User: A tryptophan, the only one in the target, sits among arginines and hydrophobic side chains at the site this nanobody faces. The target is an Actinomycetes protein containing a bacterial transcriptional activator domain.

Target sequence: MRHLAMSYARSGRTGDAEALFVRLLMLDPYDERVHRSRVRTLLRAGRHGEARRAFARWAHAMAEIDAPVPDAEMLPARALPPPL

Starting nanobody: QVQLVESGGGLVQAGGSLRLSCAASGRTFSSLAMGWFRQAPGKEREIVGAISSSGGSTYYADSVRGRVTISRDYAQNTVYLQMNSLKPEDTAVYYCAAIITDGSGSGIRPSDVLYWGQGTQVTVSS

Modelled complex:
């Protein structure tokens, strides 16, 4: 389900992706990969207010289980490659 | 609710140094990568550099590599951009940013920014 949601997001079908993310979080409210994917999808669609609210929900969910937001961020080794 | 407040901008001669500061409110500082973007007149906003939420990973754009250093102070919720050997082409508005990455090491774009600061002007005279 998550990879289907990401497929919708990549094709510009933000509403369909969002519906799947919500369903995934109903099954596991503490899934950090789903939360991260949801926030990023909303950001890339220019839906900044919704992205900030989704981030607040992620932070709240982590607090409910006394977990930090995951600290395993990876930064790029170099600038974005040019488009092919 | 999150606010990012930049300071330390100003006028400096070429070859000079400047340190920018970004004070963050709320839990954004400890949860997200933080970074700096800049926008020169007539150009698009571009990444300058970023630091991971843990501080264990840093990134610098090729145009500034070797001349800038990003650090963060978790006690003060502050990110710094130390800029040395400044050039006139470094003239821009510098924006603090709270960045949400995909965790895979993909590149950093303005569309990855959850919160922007208001910007601070840096002017490098020749």
């Amino acid at each position: 389900m998550r990879h289907l949601a990401m497929s919708y997001a990549r094709s510009g079908r933000t509403g369909d992706a969002e519906a799947l993310f919500v369903r995934l979080l109903m099954l596991d409210p503490y899934d950090e990969r789903v939360h991260r994917s949801r926030v990023r999808t909303l950001l890339r669609a220019g839906r900044h207010g919704e992205a900030r609210r989704a981030f607040a929900r992620w932070a709240h969910a982590m607090a409910e289980i006394d977990a930090p937001v995951p600290d395993a961020e990876m930064l790029p080794a170099r600038a974005l490659p040019p488009p092919l | 609710q999150v606010q990012l407040v930049e300071s330390g901008g100003g006028l400096v001669q070429a070859g000079g140094s400047l340190r920018l500061s970004c004070a963050a409110s709320g839990r954004t500082f400890s949860s997200l990568a933080m970074g700096w973007f800049r926008q020169a007149p007539g150009k698009e906003r571009e990444i300058v550099g970023a630091i991971s939420s843990s501080g264990g990973s840093t990134y610098y754009a090729d145009s500034v590599r070797g001349r800038v250093t990003i650090s963060r102070d978790y006690a003060q919720n502050t990110v710094y951009l130390q800029m040395n050997s400044l050039k006139p082409e470094d003239t821009a508005v510098y924006y603090c940013a709270a960045i949400i990455t995909d965790g895979s090491g993909s590149g950093i774009r303005p569309s990855d920014v959850l919160y922007w600061g208001q910007g601070t002007q840096v002017t490098v005279s020749s």

How do they meet?

Reply: All structures and binding outcomes here come from computation, not from experiment. Numbering runs sequentially along each chain, with no antibody scheme. The binder's CDR3 lies against target helices bearing R36, R40, L43, F55 and that tryptophan, W58. CDR1 reaches F55 and the loop beyond the helices, and CDR2 follows that loop from E73 onward. Each step is compared with the reference, the best design so far.

User: Do the binder replacements A33->H and Y115->Q improve binding?

Reply: No, the prediction is a large regression. In CDR1, A33 hydrogen-bonds through its backbone to target E73, while Y115 in CDR3 rests on target R52. The variant has no reliable pose. A bulkier 33 or the missing aromatic ring could be responsible, but the effects can't be separated.

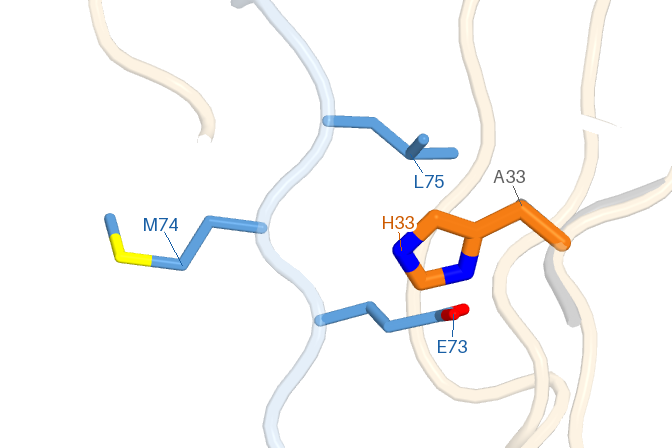
A33->H on the earlier pose near E73, M74 and L75, with old side chains gray, new ones orange and target residues blue. Each close-up shows one of several predicted models, with close polar atoms joined by dashes; a bond that most other predictions lack is treated as absent in the text.

User: Does A33->D do anything to binding?

Reply: Yes, it weakens predicted binding. The binder adopts a different pose, where D33 forms a salt bridge with target R36 in place of the backbone bond to E73. An acid may be unwelcome beside E73, and the new charge pair evidently doesn't make up for the move.

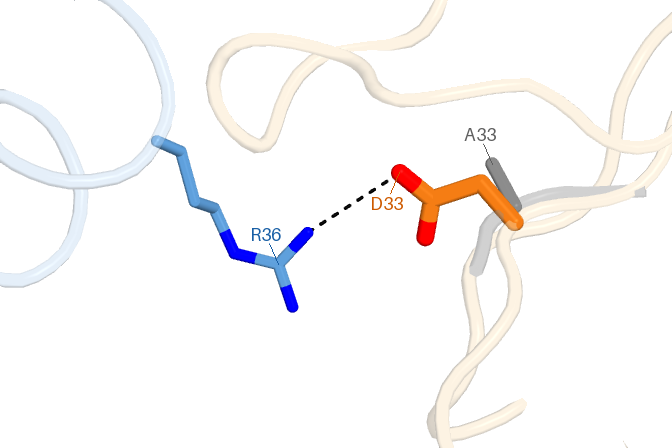
A33->D beside target R36, with the old binder laid onto the new pose.

User: Is D112->N, in CDR3, a neutral change?

Reply: No, it's predicted to be highly detrimental. D112 forms salt bridges with target R40 and R44, and with asparagine no dependable pose emerges. The two side chains have nearly the same shape, so the negative charge is probably what matters.

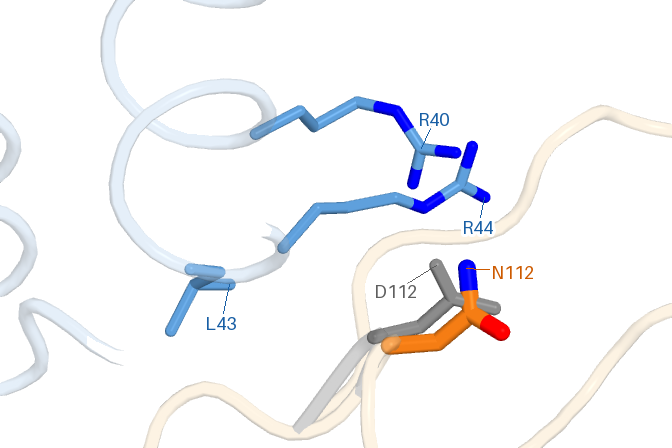
D112->N on the earlier pose, near target R40, L43 and R44.

User: Does A33->R weaken or strengthen binding?

Reply: It greatly weakens modelled binding. Arginine might seem a natural partner for target E73, yet the complex can't be placed with confidence. With basic, acidic and ring-shaped replacements all faring badly, limited room is a plausible explanation.

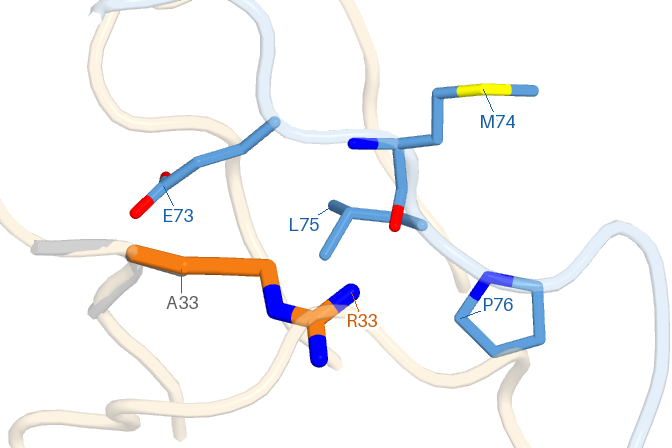
A33->R on the earlier pose, near target E73, M74, L75 and P76.

User: Describe the change in predicted affinity from T101->V.

Reply: Predicted affinity falls steeply. This CDR3 threonine bonds to target R36 through its backbone. Valine has the same backbone and a similar shape, but yields no trustworthy pose. That suggests a role for the hydroxyl in these polar surroundings, which the backbone bond alone doesn't explain.

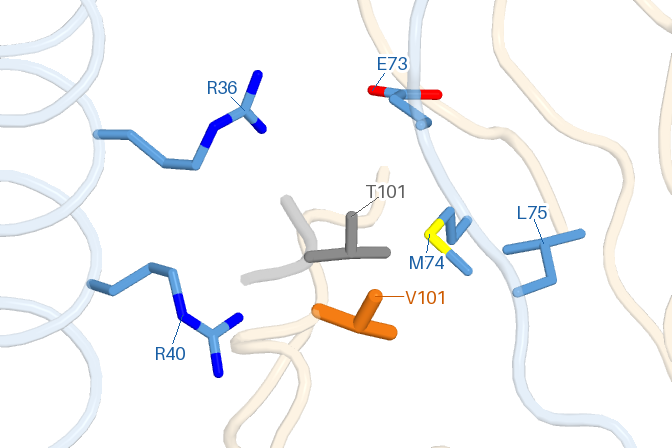
T101->V on the earlier pose, near target R36, R40 and E73.

User: Is S31->Y, in CDR1, an improvement?

Reply: Yes, a predicted improvement. Serine lies against target V69, whereas tyrosine reaches F55 and M62, probably covering hydrophobic surface that serine is too short for. Binder T28 also settles onto F55, and T101 gains a hydrogen bond to target E73. This variant becomes the reference.

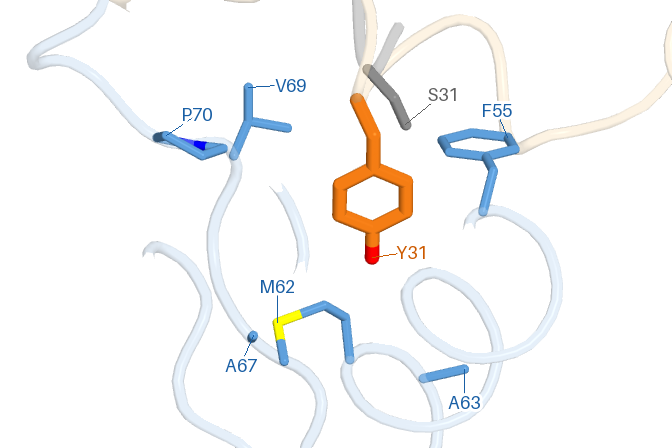
S31->Y among target F55, M62, V69 and P70.

User: Do I100->V and S111->T, both in CDR3, have any effect?

Reply: Yes, together they sharply weaken predicted binding. I100 nestles against target V39, L43 and the stalk of R40, while S111 only grazes L43 and R44. The variant lacks a credible pose. Position 100 has more contact to lose, though this step can't assign blame.

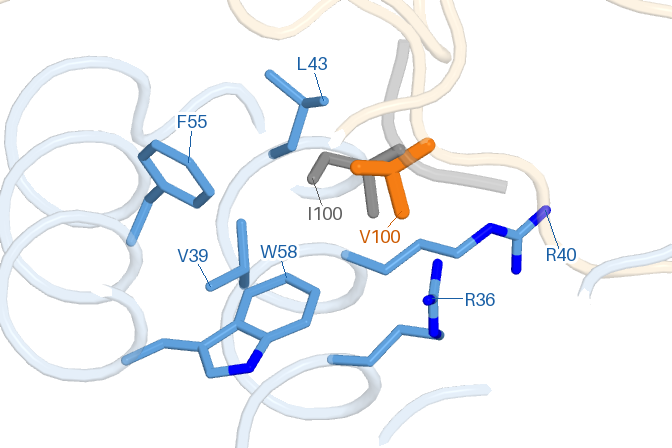
I100->V on the earlier pose, near target V39, R40, L43 and W58.

User: Is I100->V neutral by itself?

Reply: No, it's strongly detrimental in the prediction, again without a settled pose. Valine is one carbon shorter, which may loosen the fit against target V39, R40 and L43. In this background, that replacement is enough to cause the drop.

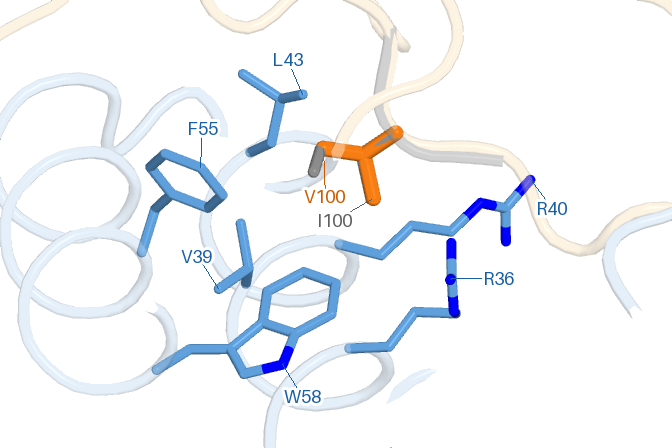
I100->V on the earlier pose, facing target V39, R40, L43 and F55.

User: Do L32->I and Y115->V weaken or strengthen binding?

Reply: They weaken computed binding a great deal. L32 in CDR1 leans on target F55, and Y115 on R52. In a shifted pose, I32 merely brushes L43 and A72, and V115 brushes R44. Binder S54 gains hydrogen bonds to E73, but T28 leaves F55, Y31 leaves M62 and I100 leaves V39. Side chains that branch close to the backbone may suit these spots poorly, although neither replacement is tested alone.

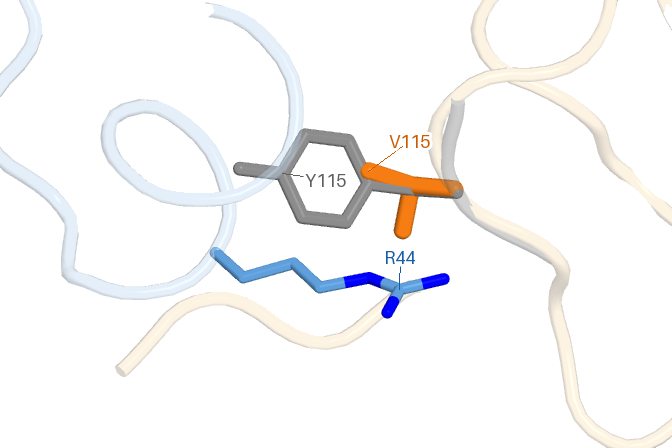
Y115->V near target R44, with the old binder laid onto the new pose.

User: What happens to predicted affinity with G103->L?

Reply: It falls a long way. G103 in CDR3 makes a backbone-to-backbone hydrogen bond with target M74, while leucine holds no lasting contact. The pose shifts, and although Y31 picks up V69, binder S52 and S53 lose contacts with E73, and S52 with L75. Glycine's flexibility and small size probably let the two backbones meet.

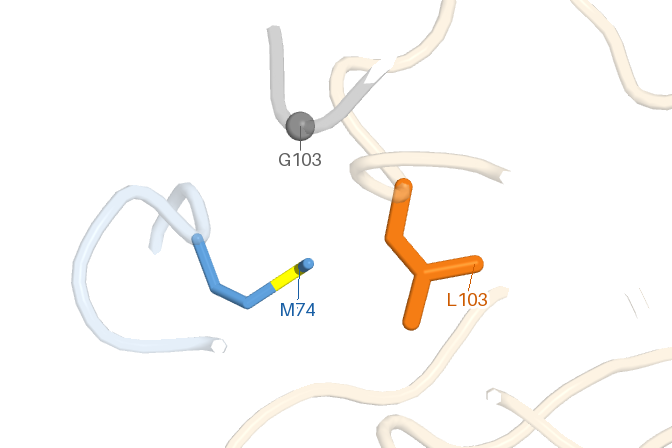
G103->L near target M74, with the old binder laid onto the new pose.

User: Does R109->H represent an improvement?

Reply: No, a large predicted regression, with no convincing pose. R109, in CDR3, has no consistent target contact in the reference, so the contacts don't explain this.

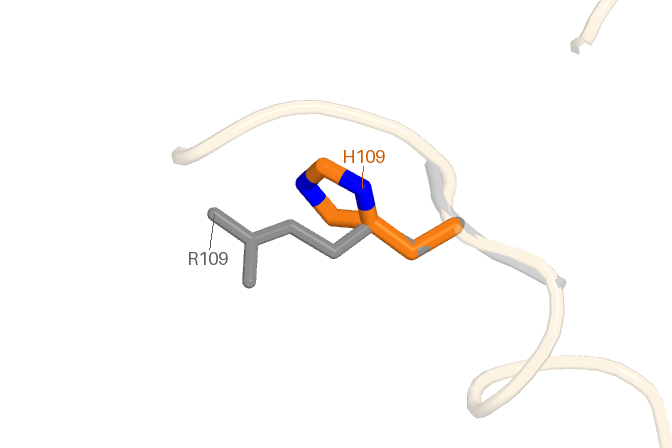
R109->H on the earlier pose, with no target residue close enough to draw.

User: Does I100->G do anything to binding?

Reply: Yes, it severely weakens modelled binding and leaves the pose uncertain. Glycine removes the whole side chain that lies against target V39, R40 and L43, presumably leaving that patch uncovered and the loop floppier.

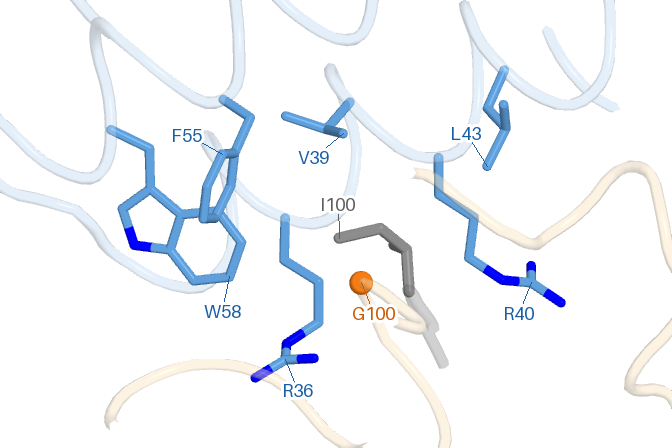
I100->G on the earlier pose, near target V39, R40, L43 and W58.

User: Is the pair T28->M and T101->Y neutral?

Reply: No, it's predicted to be very detrimental. T28 in CDR1 sits on target F55 and A59, and T101 hydrogen-bonds to E73. With both enlarged, no reliable pose appears. Crowding is possible, but either replacement could be the cause.

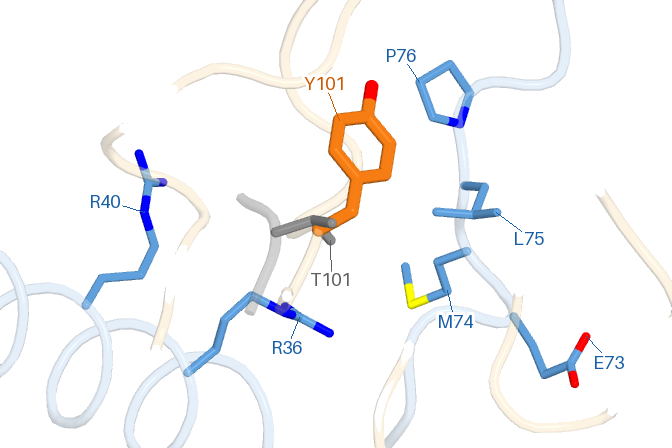
T101->Y near target R36, R40, E73 and M74.

User: Do A33->D and I100->V together weaken or strengthen binding?

Reply: They weaken predicted binding considerably. In the reference, A33 skims target E73 and I100 meets V39, R40 and L43. The variant has no well-defined pose. Each replacement has already done badly alone, and neither compensates for the other.

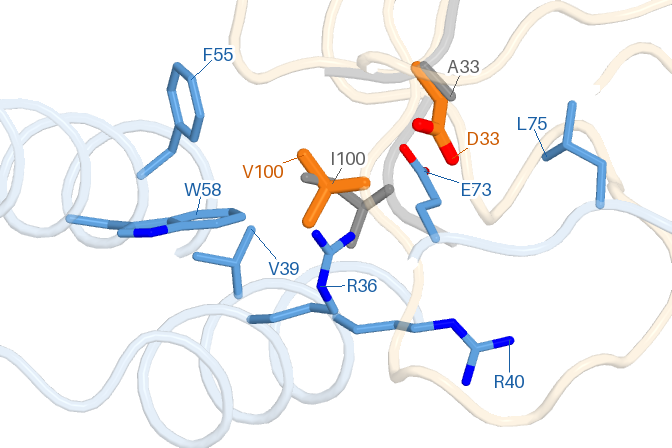
I100->V and A33->D on the earlier pose, near target V39, R40, E73 and L75.

User: Describe the change in predicted affinity from F29->Y with I100->V.

Reply: Predicted affinity rises. V100 keeps isoleucine's contacts with target V39, R40 and L43, and its backbone hydrogen-bonds to R40. Binder L32 gains W58, while T28 loses F55. Since I100->V alone does badly, F29->Y appears to make the difference in this pairing. Yet position 29, in CDR1, has no steady hold on the target as either residue, so any effect is presumably indirect, perhaps through loop shape. Both replacements enter the reference.

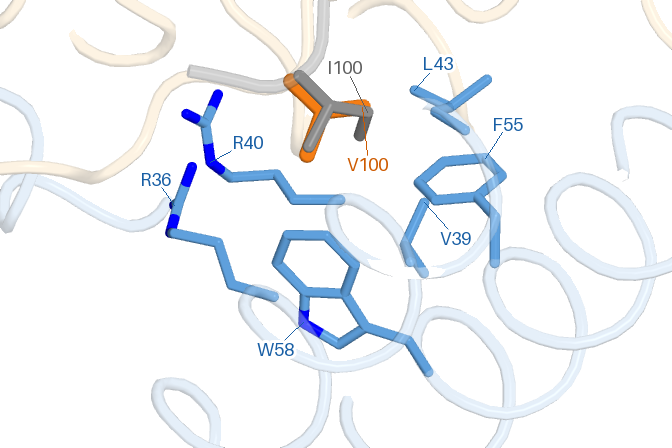
I100->V among target V39, R40, L43 and W58.

User: Is A33->D an improvement on this reference?

Reply: No, the computed result is a large regression. Alanine lightly touches target E73 and L75, and aspartate gives no dependable pose. As before, extra bulk and a negative charge near E73 are the likely problems.

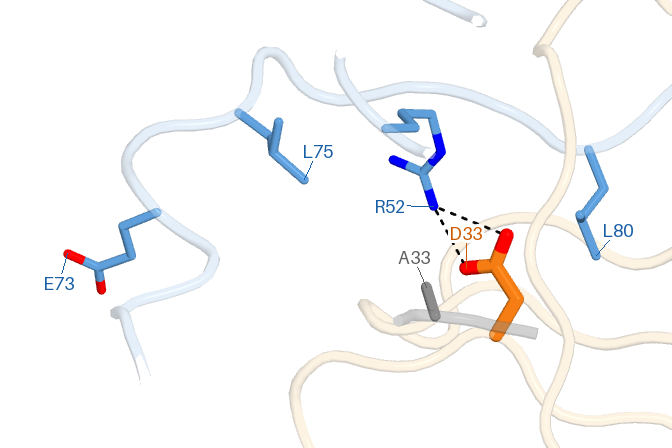
A33->D near target R52, E73, L75 and L80.

User: Do R27->M and S111->T do anything to binding?

Reply: Yes, they strengthen predicted binding. R27 in CDR1 grazes target F55, A59 and A63, whereas methionine makes no persistent contact. T111 brushes L43 and R44 just as serine does. Binder L32 loses W58, and D112 loses its salt bridge to R44, so the contacts don't account for the gain. Removing a positive charge may help against an arginine-rich site, but neither replacement can be credited separately. The reference takes both.

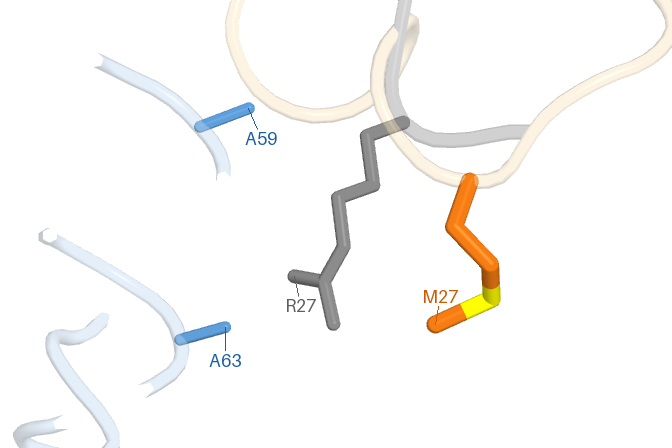
R27->M near target A59 and A63.

User: Is L32->F with V100->I a neutral change?

Reply: No, it's highly detrimental in the prediction. F32 stays on target F55. I100 keeps V39, L43 and both its packing and backbone bond with R40, but touches F55 instead of W58. The pose shifts, with Y31 gaining V69 and T101 losing a hydrogen bond to R36. Two larger side chains may crowd each other around F55, though their effects aren't separated.

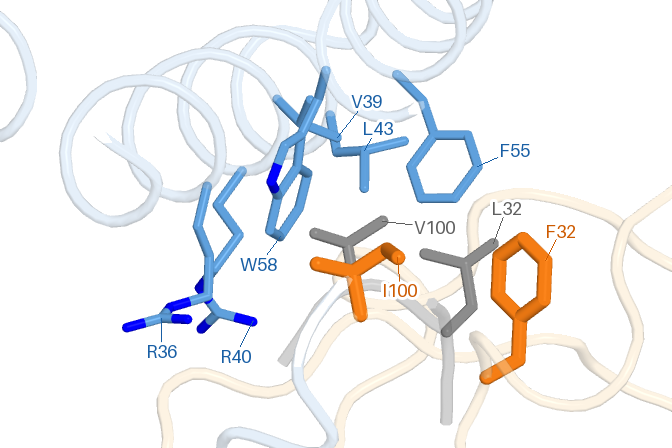
V100->I and L32->F near target V39, R40, L43, F55 and W58.

User: Which design comes out best overall?

Reply: The one carrying R27->M, F29->Y, S31->Y, I100->V and S111->T. It is predicted to bind far better than the start, with moderate confidence in its interface.

Final sequence: QVQLVESGGGLVQAGGSLRLSCAASGMTYSYLAMGWFRQAPGKEREIVGAISSSGGSTYYADSVRGRVTISRDYAQNTVYLQMNSLKPEDTAVYYCAAIVTDGSGSGIRPTDVLYWGQGTQVTVSS

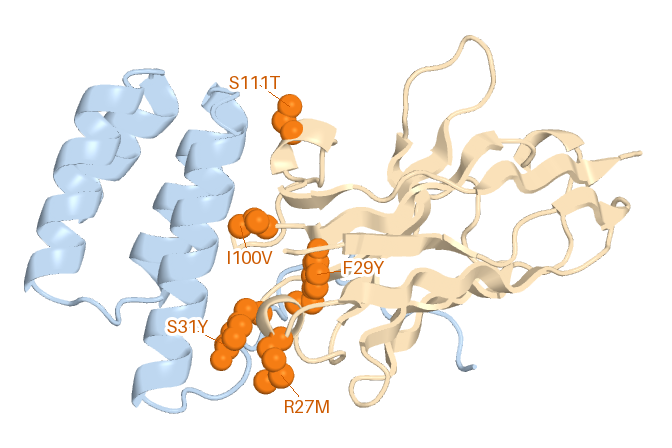
The whole final complex, with the target pale blue, the binder pale orange and the changed side chains as orange spheres.

User: What does this target want from a binder?

Reply: The predictions favor hydrophobic cover for its helices. Binder position 100 takes a branched aliphatic side chain against V39, R40, L43 and W58, with valine succeeding only alongside Y29. Tyrosine at 31 covers M62 and P70, T28 and L32 meet F55, L114 lies on L43, A51, R52 and F55, and Y115 rests on R52.

Among the target's arginines, they favor an acid at binder 112 for R40 and threonine at 101 for R36. Along the target's loop, binder S52, S57 and Y59 rest on L75 and I108 on P76, while small residues, A33 and G103, seem to allow a close approach.

They disfavor larger or charged residues at 33, leucine at 103, glycine at 100, valine at 101, histidine at 109 and loss of the charge at 112. Replacing L32 or Y115 also looks risky, though that evidence comes only from paired changes.